A tryptophan on a surface loop, with a leucine on one side and a phenylalanine on the other, is the landmark of this site on an NAD(P)-binding domain-containing protein from Mycena. The starting design is a 79-residue minibinder that meets the site with its helices, a connecting loop and an aromatic tail. Every structure and change in binding described here is a computational prediction rather than an observation.

Target sequence: MKVIVSGATGRIGGACLARLLSNVQVTEVVVLTRRAVSADSPKLRVVLLTDVEFLSYPAHVLKELEGAVGCIWAMGANSFPTLELARKVTVDYPLAAATAFASLAPSTNGQKFRFLYSSGTFVPEDPNATGLWFLGDHRRMGSETCQKLQNLSLATENLDVIIAKPGGVMGAGMAPPVAEWIMRCIAPSISIQLEPLAAAEVDVILNGSENKVLQNDDLKAWGQKALNKV

Starting binder, the first lead: SGKFKLTDEQKEIIEKIARFLAKQAKENYEKGSALSYIYMTALILLLLAAEESDDDAEDKFDDIFDDVGDIFDDFFYFN

Modelled complex:
Amino acid sequence: MKVIVSGATGRIGGACLARLLSNVQVTEVVVLTRRAVSADSPKLRVVLLTDVEFLSYPAHVLKELEGAVGCIWAMGANSFPTLELARKVTVDYPLAAATAFASLAPSTNGQKFRFLYSSGTFVPEDPNATGLWFLGDHRRMGSETCQKLQNLSLATENLDVIIAKPGGVMGAGMAPPVAEWIMRCIAPSISIQLEPLAAAEVDVILNGSENKVLQNDDLKAWGQKALNKV
Amino acid sequence: SGKFKLTDEQKEIIEKIARFLAKQAKENYEKGSALSYIYMTALILLLLAAEESDDDAEDKFDDIFDDVGDIFDDFFYFN
Repeated sequence: MKVIVSGATGRIGGACLARLLSNVQVTEVVVLTRRAVSADSPKLRVVLLTDVEFLSYPAHVLKELEGAVGCIWAMGANSFPTLELARKVTVDYPLAAATAFASLAPSTNGQKFRFLYSSGTFVPEDPNATGLWFLGDHRRMGSETCQKLQNLSLATENLDVIIAKPGGVMGAGMAPPVAEWIMRCIAPSISIQLEPLAAAEVDVILNGSENKVLQNDDLKAWGQKALNKV
Repeated sequence: SGKFKLTDEQKEIIEKIARFLAKQAKENYEKGSALSYIYMTALILLLLAAEESDDDAEDKFDDIFDDVGDIFDDFFYFN
């Protein structure tokens, strides 16, 4: 299987990339990025995109993506110099990608192209939510993207959008065991370990999900089960 | 979920606690202490609980994220 990853330089995207590269069912991983990626593998293809190409997906880019069965979209940031740039990266880029990638799915088995959008637990369901005490503009943008991607999936027969809403991501020895235990006691529903999260997102892209919005607890349970399969 | 409105005194207490938690998160992050994540988590839980009150305190704490944005970015991921 051929899979696309965006945001591979970030924590979630990087962990998903590493897991995809080690999976025997995965023959090629295409990374869409604005900057170099340090990973090295015979399965890895890095495609450098300009800001314009993240919106337009010209024919030479789509040629690199032919035969892809799904995408993990983990590109984004919590802060930007301007609200205009925040909107471009948070709303415009993932929607342009999902629109362009819907035609990549092989027609031979009737399987849809799977687009997994890595969102977050603090993104409200309503893109017009009020009374947000912190980061309201950014959280509403995330909600707008989720809603627009879901609508696009409903309007596009060959596109299957899955929204992942992880909580705070811990992993790779960032927190000592005692701190992790305390967080699980006081905030179990808003935290997740990086390794199970990457395992869940990768398994969803390879095997699909009937549930199209995966909350933090869904991702935790899925990831633990996926890690046990290996 | 009935509407619950915070008094001005309650809002002031929440703000003092939120700013204390943010300060502790920042100081521990600079020391390389994992306690930074606990303080950040407590801050987020406090602000989320306050949001359930149907209060008009829109974006009251955005300035906190100028100070602790790196911790938030390490821990939480928006899209």

Each variant makes one substitution in the current lead and replaces it only by ranking better.

## Binder position 75

With histidine in place of Phe75, predicted affinity is essentially unchanged. Phenylalanine packs against the target's Gly168, Met170 and Met183. The more polar histidine trades these for Met174, keeps the backbone pairing with Val169 and adds another hydrogen bond there, which may offset the lost packing.

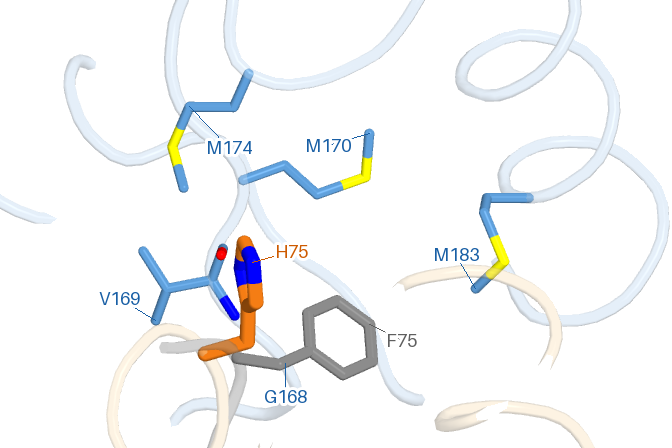
Histidine (orange) in place of Phe75 (gray), with target residues in blue, including Val169, Met170, Met174 and Met183. Each close-up shows one of several predicted models, with close polar atoms joined by dashes; only those that persist from model to model count as bonds in the text.

## Binder position 72

Valine in place of Phe72 is predicted to be tolerated. The ring reaches the target's Asn78, Phe122 and Leu135, whereas valine reaches only Asn78. New contacts elsewhere, including a salt bridge from binder Asp59 to target Arg140, may compensate.

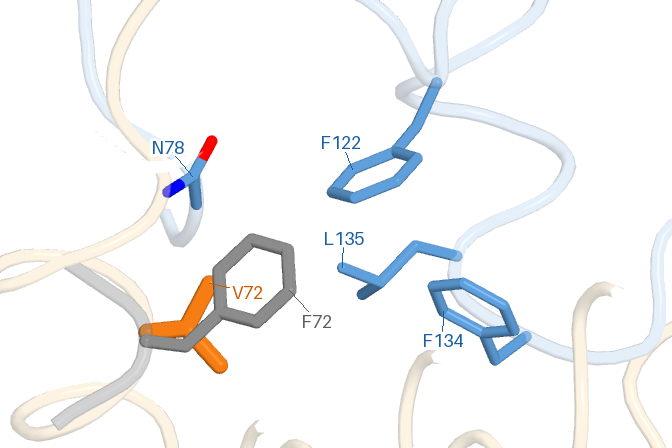
Valine in place of Phe72, with target Asn78, Phe122 and Leu135.

## Binder position 59

A variant with threonine in place of Asp59 ranks level with the current lead. Aspartate hydrogen-bonds to the backbone of target Leu132 and Gly136, but lies near the like-charged Asp137. Threonine loses both the bonds and the repulsion, and the effects may cancel.

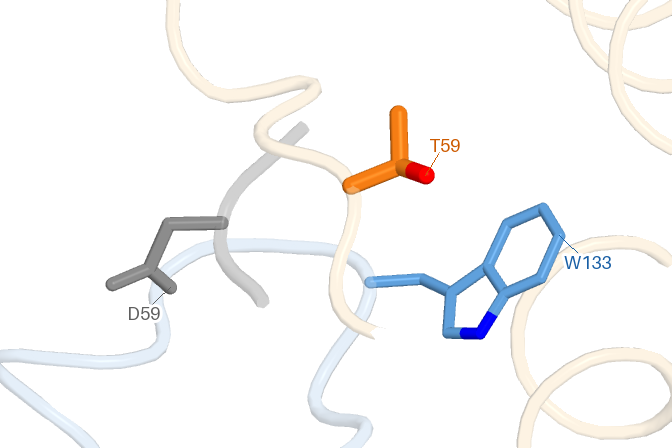
Threonine in place of Asp59 near target Trp133, with the old binder laid onto the new pose.

## Binder position 77

Serine in place of Tyr77 leaves predicted affinity about the same. Tyrosine rests on target Ile12 and hydrogen-bonds to the backbone of target Gly76, while serine makes little contact. This tail ring appears dispensable.

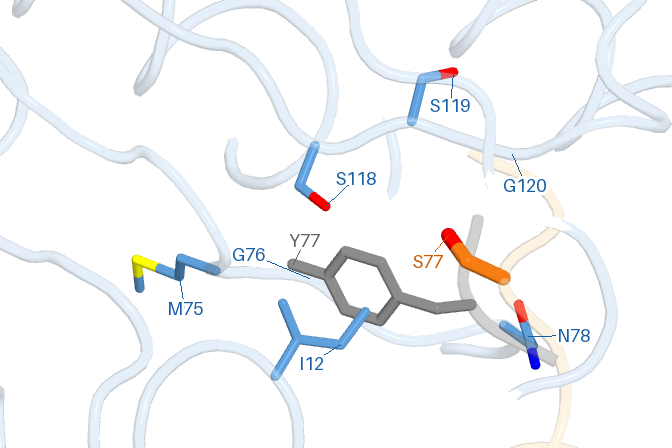
Serine in place of Tyr77, with target Ile12, Gly76, Asn78 and Ser119.

## Binder position 55

Leucine in place of Asp55 is predicted to be neutral. Aspartate only grazes target Gly131, whereas leucine packs on Trp133 and bonds to it through its backbone. Binder Glu51 meanwhile loses contact with target Phe134, perhaps canceling the gain.

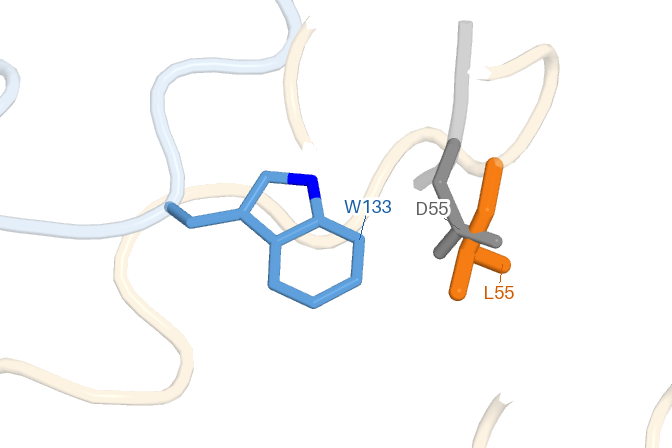
Leucine in place of Asp55, beside target Trp133.

## Binder position 44

Tyrosine in place of Ile44 is predicted to destabilize the complex. Isoleucine, on the second helix, lies against target Phe122 and Phe134. Tyrosine exchanges Phe134 for Ile190, and binder Phe72 loses target Leu135. A long ring with a polar tip probably fits this hydrophobic patch less well.

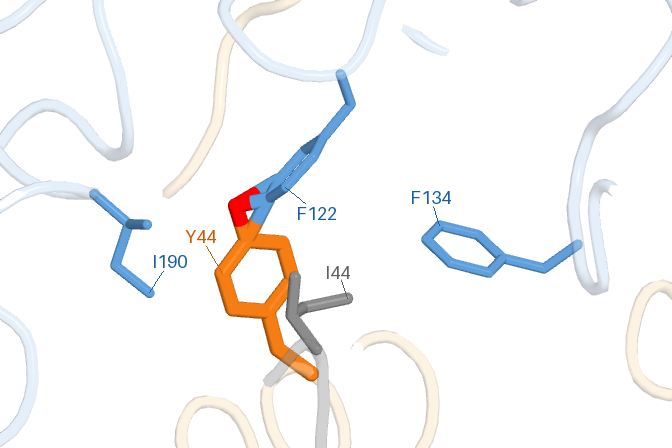
Tyrosine in place of Ile44, with target Phe122, Phe134 and Ile190.

## Binder position 59

With asparagine in place of Asp59, the ranking holds steady. Asparagine keeps the bonds to target Leu132 and Gly136 and removes the charge near Asp137. Relieving that repulsion does not seem to be enough.

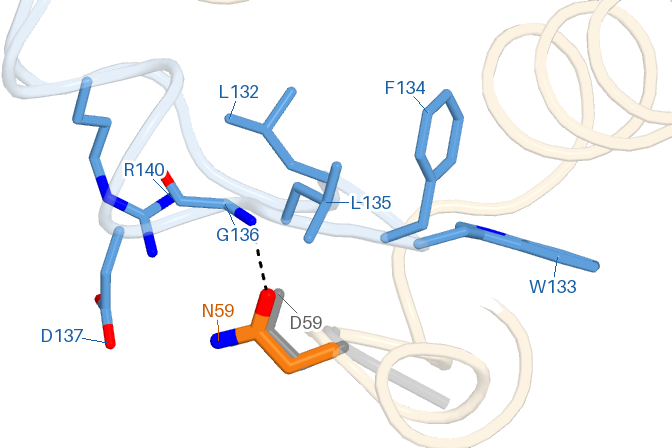
Asparagine in place of Asp59, with target Leu132, Gly136 and Asp137.

## Binder position 59

Glycine in place of Asp59 gives higher predicted affinity and becomes the current lead. The backbone bond to target Leu132 survives, the bond to Gly136 goes, and binder Glu58 now packs on Leu132. Threonine and asparagine also remove the charge, without benefit, so the likelier explanation is that glycine's backbone freedom helps the two loops fit together.

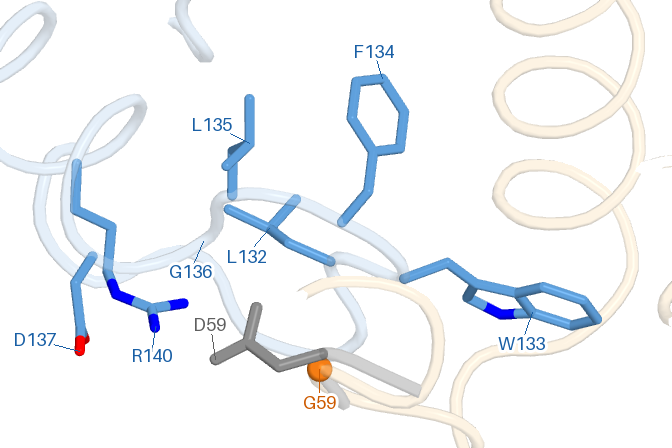
Glycine in place of Asp59, with target Leu132, Gly136, Asp137 and Arg140.

## Binder position 50

Glycine in place of Ala50 is predicted to be advantageous and is carried forward. Alanine's methyl group packs on target Trp133, which glycine scarcely reaches. Elsewhere, binder Glu51, Phe72 and Phe78 gain packing on target Phe134, Phe122 and Asn78, respectively. Glycine usually weakens a helix, but here the extra room may let the interface settle.

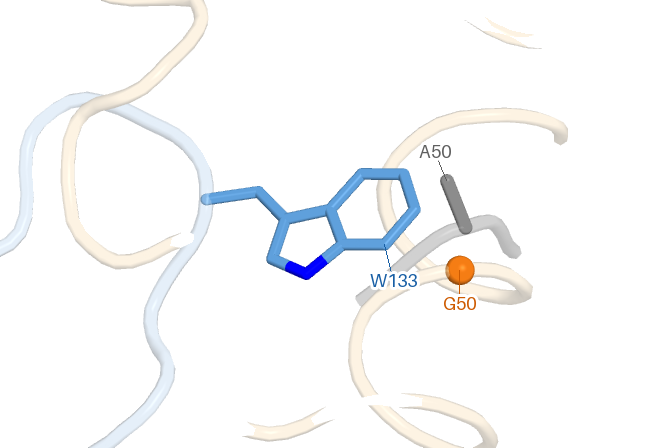
Glycine in place of Ala50, beside target Trp133.

## Binder position 51

Predicted affinity is lower with histidine in place of Glu51. Glutamate, on the second helix, packs along target Leu132, Trp133 and Phe134, hydrogen-bonds to the Trp133 backbone and forms a salt bridge with Arg139. Histidine merely brushes Trp133, and probably lacks the charge and shape for these jobs.

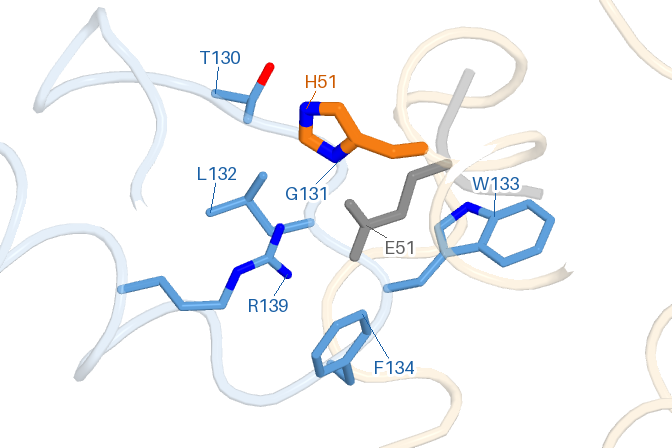
Histidine in place of Glu51, with target Leu132, Trp133, Phe134 and Arg139.

## Binder position 61

Tyrosine in place of Phe61 ranks alongside the current lead. Both residues pack on target Trp133 and pair with its backbone, so the added hydroxyl appears to matter little.

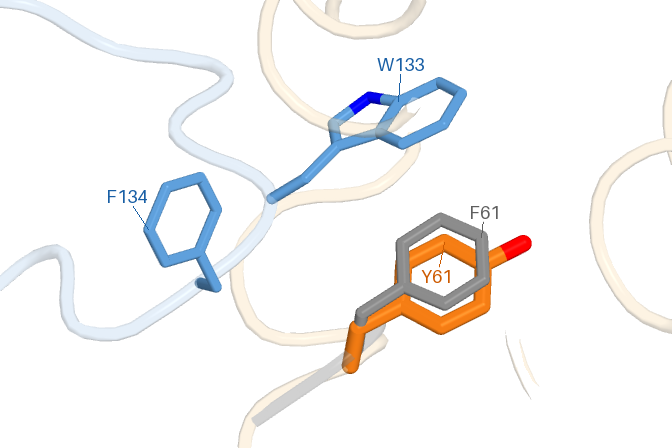
Tyrosine in place of Phe61, with target Trp133 and Phe134.

## Binder position 51

Arginine in place of Glu51 is predicted to be damaging. It makes only glancing contact with target Gly131 and Trp133, and glutamate's salt bridge disappears. Length alone seems insufficient, and a positive charge is a poor partner for target Arg139.

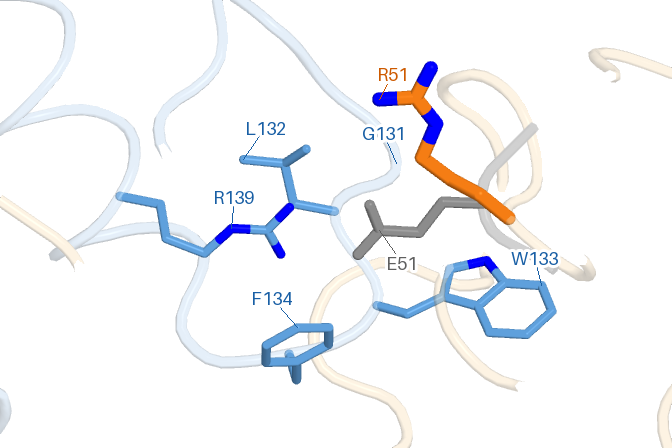
Arginine in place of Glu51, with target Gly131, Trp133 and Arg139.

## Binder position 51

The variant with valine in place of Glu51 ranks far worse. Valine packs on target Trp133 and bonds to it through its backbone, but loses Leu132, Phe134 and Arg139. As with histidine and arginine, binder Phe72 and Phe78 also lose packing, suggesting that glutamate helps seat the wider interface. Valine's poor fit to a helix may add to the cost.

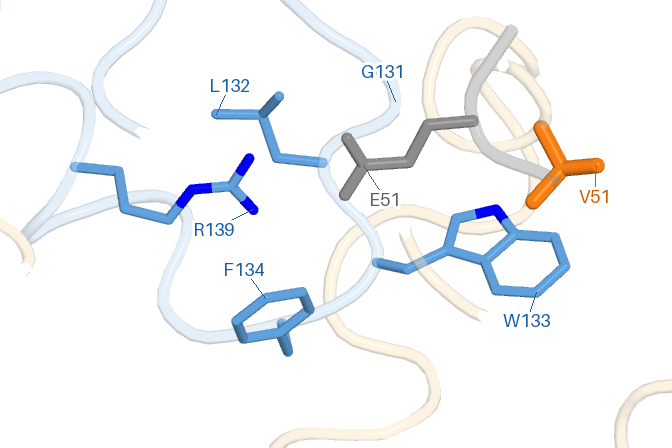
Valine in place of Glu51, with target Leu132, Trp133, Phe134 and Arg139.

## Binder position 48

Phenylalanine in place of Leu48 is predicted to be tolerated. Leucine touches target Phe122 and Phe134, while the ring keeps only Phe122, and some packing is lost elsewhere. The contacts do not explain why this costs so little.

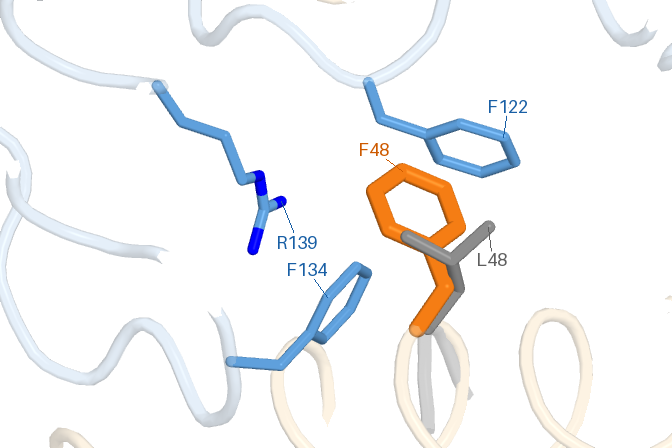
Phenylalanine in place of Leu48, with target Phe122 and Phe134.

## Binder position 45

Methionine in place of Leu45 makes little difference to predicted affinity. Both pack on target Ile190, which apparently accepts either hydrophobic chain.

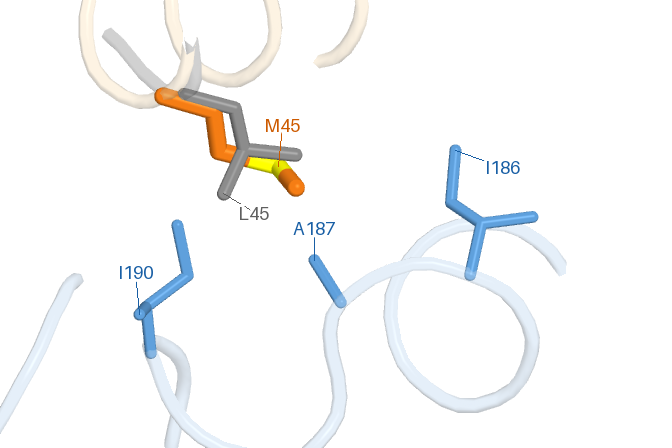
Methionine in place of Leu45, with target Ile186, Ala187 and Ile190.

## Binder position 58

Aspartate in place of Glu58 is predicted to stabilize the complex, and this variant takes the lead. It gives up packing on target Leu132 but keeps the salt bridge with Arg140 and the hydrogen bonds to the Gly131 and Leu132 backbone. Binder Asp55 now engages target Trp133, as binder Leu6 and Ala57 withdraw. The shorter acid may hold the same polar contacts with less flexibility to lose.

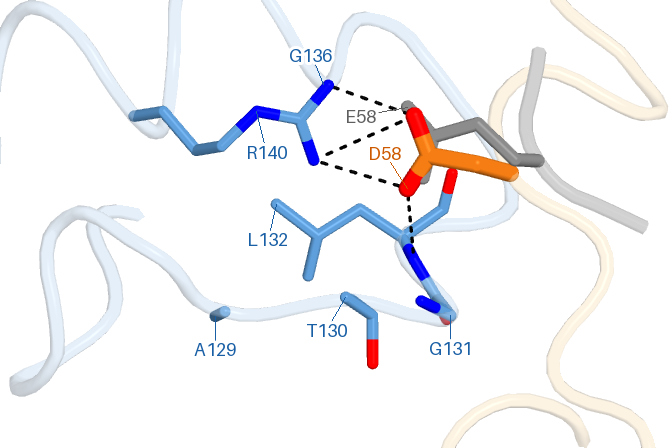
Aspartate in place of Glu58, with target Gly131, Leu132 and Arg140.

## Binder position 76

With isoleucine in place of Phe76, the design ranks worse. Phenylalanine packs on target Phe122, Gly167 and Gly168, and its backbone bonds to target Asn78. Isoleucine turns instead to Arg11, Ile12 and Val169, and binder Phe72 also loses target Phe122. A flat ring probably suits the glycine surface better than a branched chain does.

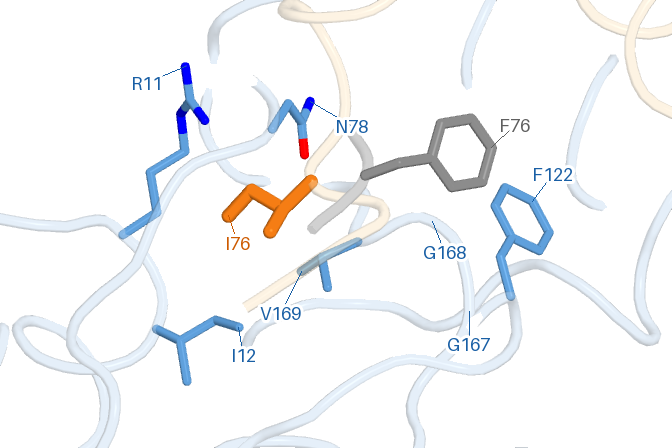
Isoleucine in place of Phe76, with target Arg11, Ile12, Phe122, Gly167, Gly168 and Val169.

## What the target asks of a binder

The best design carries glycine in place of Ala50, aspartate in place of Glu58 and glycine in place of Asp59. It ranks far better than the start, and its interface is predicted with confidence.

Final binder: SGKFKLTDEQKEIIEKIARFLAKQAKENYEKGSALSYIYMTALILLLLAGEESDDDADGKFDDIFDDVGDIFDDFFYFN

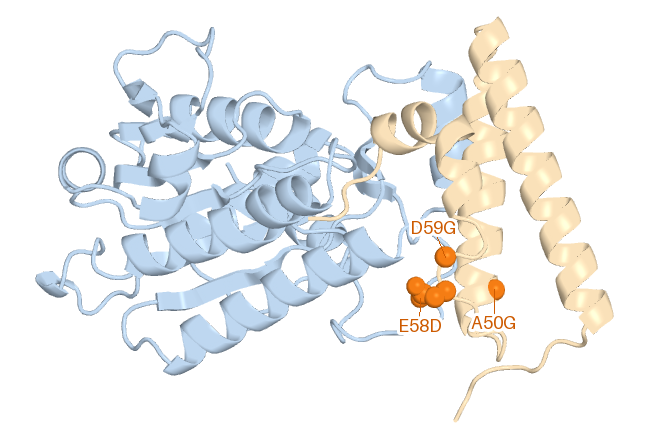
The final complex, with the target in pale blue, the binder in pale orange and the substituted side chains as orange spheres.

The predictions favor two acids facing the target's arginines: binder Glu51 for Arg139 and the shorter Asp58 for Arg140, each also bonding to the backbone of the loop that carries Trp133. Around that loop they favor glycine at binder positions 50 and 59, and accept phenylalanine or tyrosine at 61.

For the hydrophobic surface, the predictions favor binder Ile44 and Phe76 against target Phe122, with the Phe76 ring also covering Gly167 and Gly168. Binder positions 45, 48, 55, 72, 75 and 77 are more forgiving, at least for the single substitutions tried. The changes to avoid are tyrosine at 44, isoleucine at 76, and histidine, arginine or especially valine at 51.